A tyrosine on one helix of the cell division protein BolA, from Pseudomonadota, marks this binding site. The starting nanobody lay against that helix and a neighboring strand. Structures and outcomes here were all computed, so every statement about binding is a prediction, not a measurement.

Target: MDVAQVKQEIEMQLVGTQVFPSGEGCNFAVTVVGDVFADLTPVKKQQLVYGCLSQHIADGTIHALTIKAYTPQQWEKINA

Starting nanobody: QVQLVESGGGLVQAGGSLRLSCAASGFTSSIGIPRWYRQAPGKEREWVAAIDLYYGTEYYADSVKGRFTISRDNAKNTVYLQMNSLKPEDTAVYYCNVVSLNRGGTLEDYWGQGTQVTVSA

The two are predicted to dock like this:
Amino acid sequence: MDVAQVKQEIEMQLVGTQVFPSGEGCNFAVTVVGDVFADLTPVKKQQLVYGCLSQHIADGTIHALTIKAYTPQQWEKINA
Amino acid sequence: QVQLVESGGGLVQAGGSLRLSCAASGFTSSIGIPRWYRQAPGKEREWVAAIDLYYGTEYYADSVKGRFTISRDNAKNTVYLQMNSLKPEDTAVYYCNVVSLNRGGTLEDYWGQGTQVTVSA
């Protein structure tokens, strides 16, 4: 499983998001930006992204994962 | 401090059944995927089954589909593995594992000490 597959699986399930993946082998980090995260707690945002990859986490295909999830407004402030 | 304690292992004849339990304590988050692994003598540890505590989705390795069932009792913080139609090839030490997402968004995993399952011909 590579970064392109991780990006595709998240964007396909969370329509309207942009995913910025990084990593090598089975160790990944993802930053996910989208309006879907509006009004959600940090835990709920992470849960949405986690749910897109649950099978790969469950069977051990993904060993390490770090999730950062932002609304577009939050992401703009980080990049300003 | 997170602790996982397996129980329910033992000796059983082929075709028999056992139910394993994994009691969990010390968790501060409800986000996680409890998993069962097993390791036979001289072999690498292999994944067996998992359940997503949030979505309720159950996952199984092909070698155990239709014979094993993972389940949970949230009130007891306990996960079960019902093992039916056991074969000598199922002989192994069975380990409970939980992978969960910490506050920083990073996966962490925790392991139990294991319980022996022996299936005689």

Residues are numbered sequentially along each chain, without an antibody scheme. The tyrosine is the target's Y50, and all changes were made in the binder.

## Trial 1: Y54D

Y54, in CDR2, rested against the target's Q47. Carrying Y54D, the nanobody was predicted to be a weaker binder than the starting design. No reliable pose emerged, but a short, charged side chain may be a poor replacement for that packing surface.

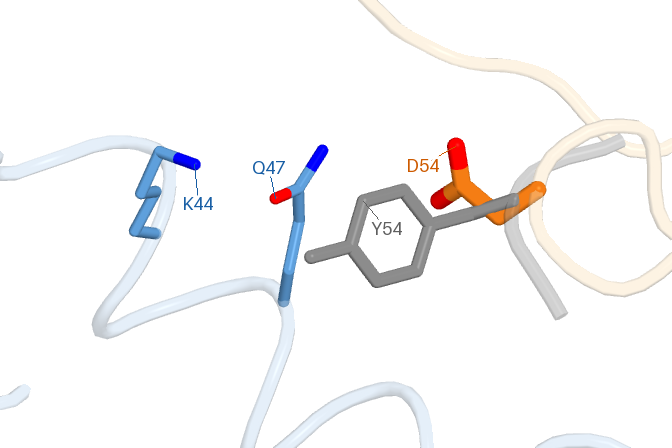
Y54D near the target's K44 and Q47, with the old side chain gray, the new one orange and target residues blue. These views use one predicted model apiece and draw its polar contacts as dashes; the discussion ignores those that don't recur across predictions.

## Trial 2: G32F/D52Y

G32, in CDR1, grazed the target's Y50, while D52, in CDR2, hydrogen-bonded to its S54. Following G32F/D52Y, predicted binding was greatly reduced. The pose was uncertain. The added rings may have crowded the helix, though neither can be blamed alone.

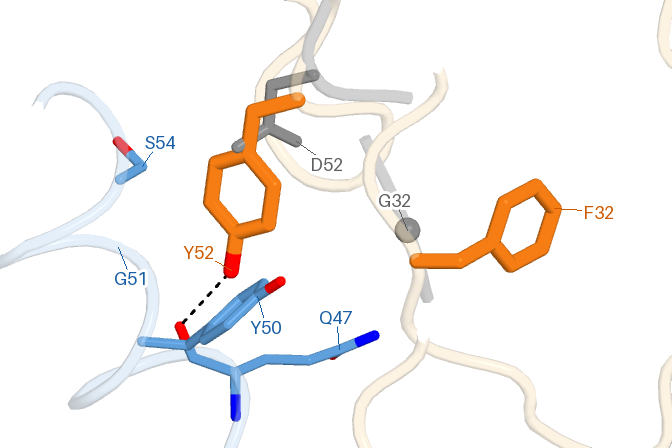
G32F/D52Y with the target's Q47, Y50, G51 and S54.

## Trial 3: V99M/R103T

In CDR3, V99 lay against the target's I57 and R103 brushed its Q46. Think of V99M/R103T as a predicted downgrade to binding. Without a dependable pose, the cause remained unclear.

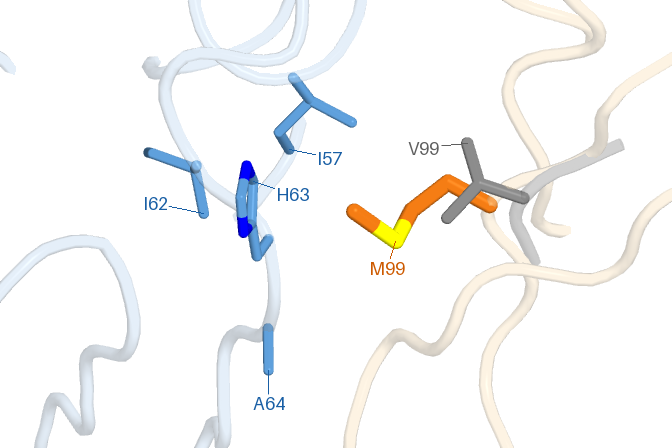
V99M with the target's I57, I62, H63 and A64.

## Trial 4: N102Y

N102, also in CDR3, only skimmed the target's Q46. With N102Y, the nanobody was predicted to bind more weakly than the current lead, still the starting design. The complex could not be modelled with confidence, and so faint an original contact explained little.

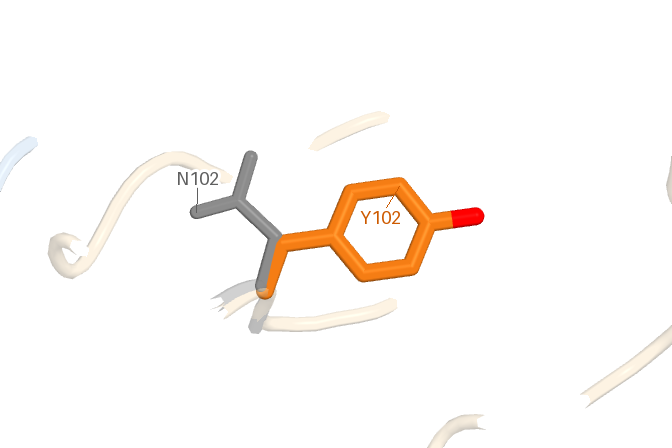
N102Y, with no target residue close enough to draw.

## Trial 5: Y54T

This change replaced the ring resting on the target's Q47 with threonine. Following Y54T, predicted binding was essentially unaltered. T54 only grazed Q47, and the binder's I31 left the target's V43. The ring was apparently dispensable, with a small neutral residue tolerated better than aspartate.

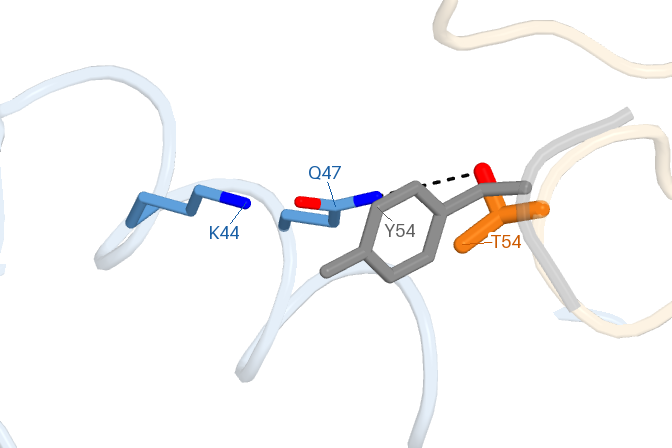
Y54T beside the target's K44 and Q47.

## Trial 6: A50N

The binder's A50, in CDR2, sat against the target's A58. A50N amounted to a large downgrade in predicted binding. No trustworthy pose resulted. A close fit between alanines probably leaves little room for a larger, polar amide.

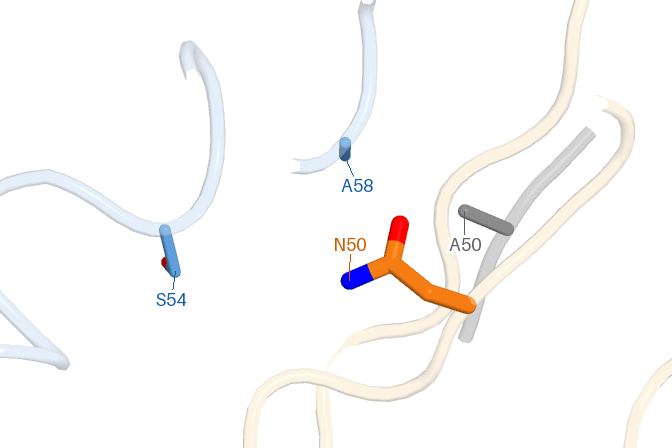
A50N with the target's S54 and A58.

## Trial 7: E58L

The binder's E58, in CDR2, made no lasting contact with the target. Carrying E58L, the nanobody was expected to be a stronger binder, and it became the current lead. L58 made no lasting contact either, but neighboring Y59 gained a hydrogen bond to the target's S54, while I31 left the target's V43. The benefit may have been indirect, perhaps from repositioning Y59 or removing a negative charge.

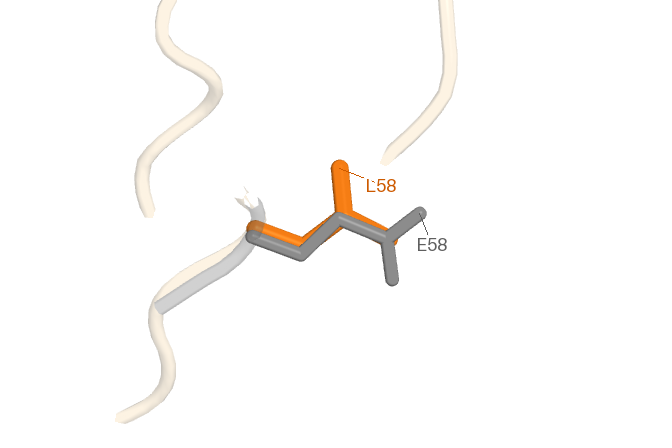
E58L, with no target residue near enough to show.

## Trial 8: I33L/G104A

I33, in CDR1, contacted the target's Y50, I57 and A58, and the backbone of G104, in CDR3, hydrogen-bonded to its K68. Following I33L/G104A, modelled binding was about the same, so the current lead stayed. L33 kept I57 and A58, A104 merely brushed Q46 and the strand, and the binder's D52 lost its bond to S54. Preserved hydrophobic packing may explain the tolerance.

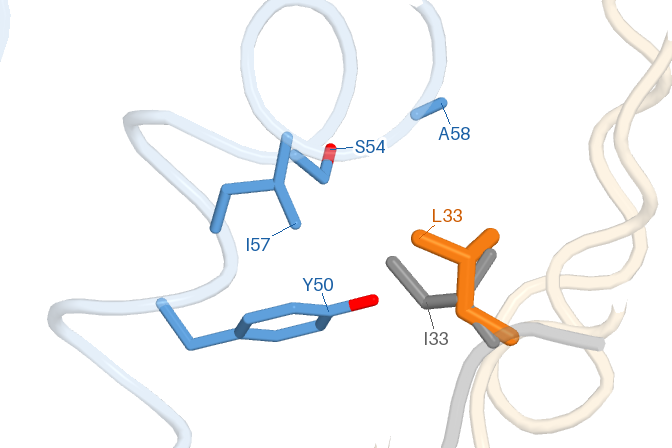
I33L among the target's Y50, S54, I57 and A58.

## Trial 9: G32V

G32 had no side chain and scarcely reached the target's Y50. Think of G32V as a predicted upgrade, and it joined E58L in the current lead. V32 settled against Y50, although the binder's I31 lost Q47 and Y50, and its L101 lost I67. A compact hydrophobic group probably covered the ring well enough to outweigh those losses.

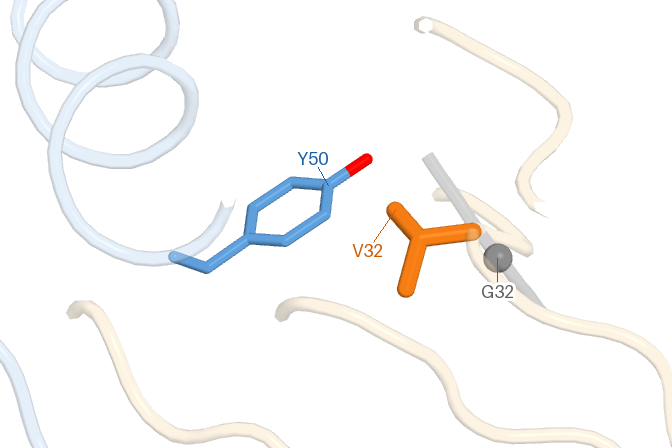
G32V beside the target's Y50.

## Trial 10: I33T/Y54W

I33 lay against the target's I57 and A58, and Y54 against its Q47. Carrying I33T/Y54W, the nanobody was predicted to be a much weaker binder than the current lead. W54 spread across Q46, Q47 and Y50, and T33 hydrogen-bonded to Y50 and kept A58. However, both T33 and V99 lacked contact with I57, and the binder's Y59 stopped packing against S54. Uncovering hydrophobic I57 may have been costly, though tryptophan's bulk could also have contributed.

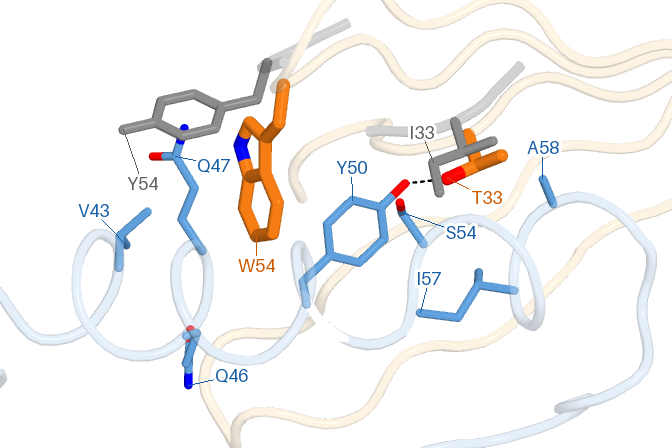
I33T/Y54W with target residues including Q47, Y50, I57 and A58.

## Trial 11: Y54V/S100T

Y54 still rested on the target's Q47, while S100, in CDR3, had no persistent target contact. Following Y54V/S100T, predicted binding was enhanced, and both changes entered the current lead. V54 touched Y50 as well as Q47, whereas T100 stayed off the interface. Extra nonpolar cover for Y50 is a plausible reason, but neither change was tested alone.

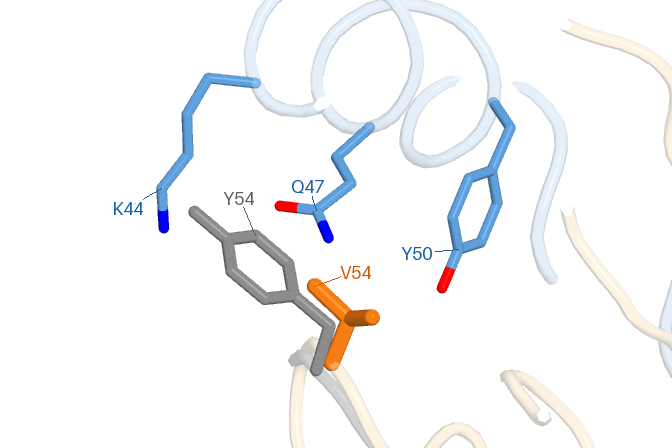
Y54V with the target's K44, Q47 and Y50.

## Trial 12: V54A/G105N

V54 contacted the target's Q47 and Y50, and G105, in CDR3, shared a backbone hydrogen bond with its I67. V54A/G105N was a steep downgrade in predicted binding. N105 kept that bond, but A54 hardly reached either partner, and the binder's D52 and Y55 lost Y50. Exposing the ring, constraining the glycine position, or both could be responsible.

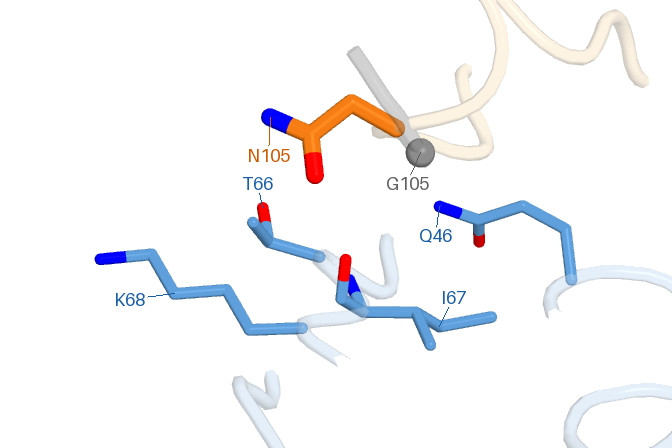
G105N with the target's Q46, T66, I67 and K68.

## Trial 13: D52E

D52 hydrogen-bonded to the target's Y50 and S54 and also leaned on Y50. With D52E, the nanobody was expected to bind more weakly than the current lead. E52 held Y50 but lost S54, and the binder's L101 gained contact with Y50 as Y55 lost it. Since the charge was unchanged, aspartate's shorter reach likely suited bridging the two hydroxyls.

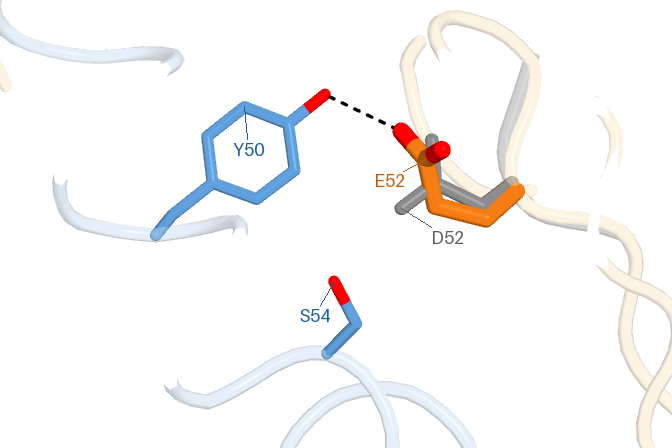
D52E with the target's Y50 and S54.

## Trial 14: T106P

T106, in CDR3, hydrogen-bonded to T66 on the target's strand. Following T106P, predicted binding fell sharply. P106 touched T66 without that bond, and G105 lost its backbone pairing with I67. The loop rearranged, with N102 and G105 bonding to the target's Q46 in place of R103. Proline, rigid and unable to donate a hydrogen bond, probably disrupted the strand pairing.

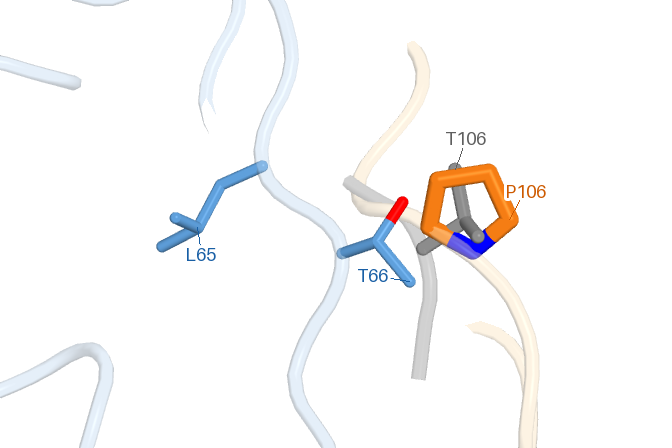
T106P beside the target's L65 and T66.

## Trial 15: L101Y/T106V

In CDR3, L101 rested on the target's Q46 and T106 bonded to its T66. Think of L101Y/T106V as a major predicted downgrade. Y101 reached Y50 and I67 instead, while V106 only grazed L65 and T66. The binder's L107 traded Y50 for I57, and R103 lost its backbone bond to Q46. Valine resembles threonine without the hydroxyl, so the missing bond may have mattered, but the new ring could also have displaced the loop.

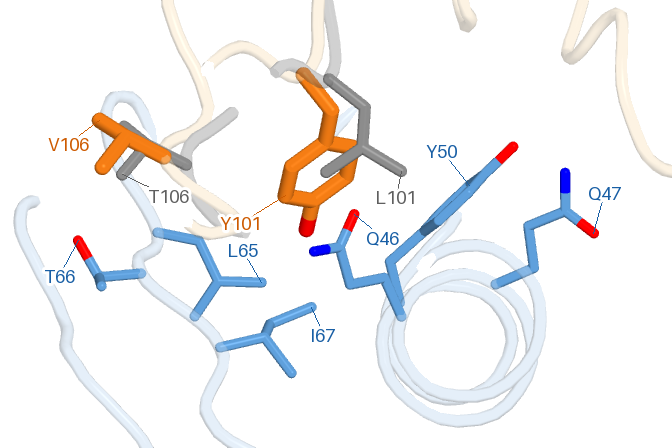
L101Y/T106V with target residues including Q46, Y50, T66 and I67.

## Trial 16: G105R

G105 paired with the target's I67 through its backbone. Carrying G105R, the nanobody was predicted to be a far weaker binder than the current lead. R105 kept the pairing and lay against I67 and K68, placing positive charges close together, while the binder's R103 lost its bond to Q46. Repulsion may have contributed, but neutral asparagine also appeared in a poor design, so glycine's size or flexibility may matter too.

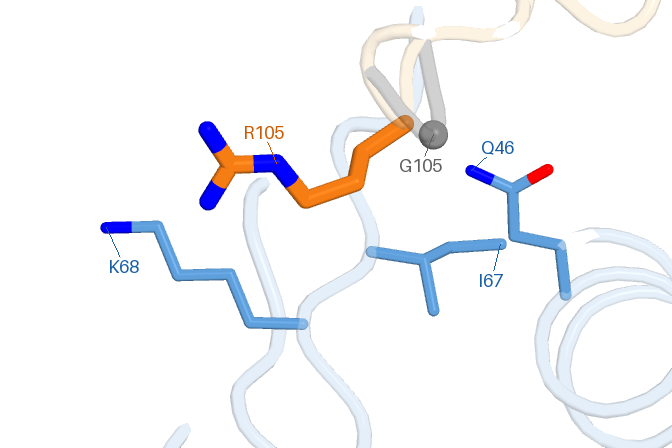
G105R with the target's Q46, I67 and K68.

## What the predictions favor

The best design carried G32V/Y54V/E58L/S100T and was predicted to bind far more strongly than the start, with a confidently modelled interface.

Final nanobody: QVQLVESGGGLVQAGGSLRLSCAASGFTSSIVIPRWYRQAPGKEREWVAAIDLVYGTLYYADSVKGRFTISRDNAKNTVYLQMNSLKPEDTAVYYCNVVTLNRGGTLEDYWGQGTQVTVSA

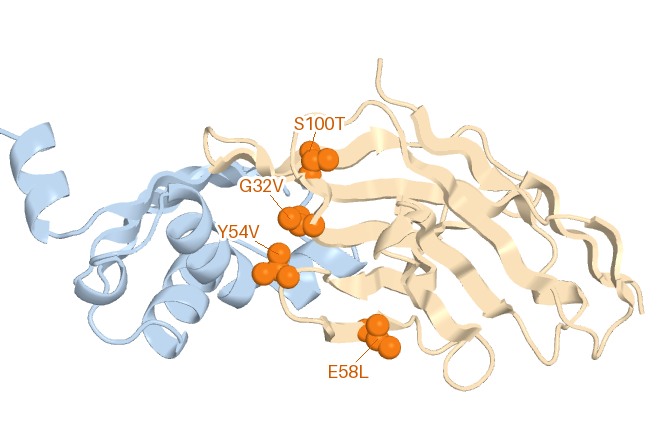
The final complex, with the target pale blue, the binder pale orange and the changed side chains as orange spheres.

The predictions favor surrounding the target's Y50 with compact hydrophobic side chains, here V32 and V54 alongside Y55 and L107, and bridging it to S54 with the short D52. The target's I57 and A58 suit nonpolar partners such as I33, V99 and a small A50, with the binder's R35 and W47 bonding to their backbone and Y59 to the target's S54. Along the strand, the models favor backbone pairing of G105 with I67 and L107 with L65, plus threonine at binder position 106 facing T66. Away from direct contact, leucine was preferred to glutamate at binder position 58.

They argue against aspartate at binder position 54, a larger polar residue at 50, a longer acid at 52, tyrosine at 102, proline at 106 and arginine at 105, beside the target's K68. Every design that introduced a new aromatic ring fared worse, although most carried a second change.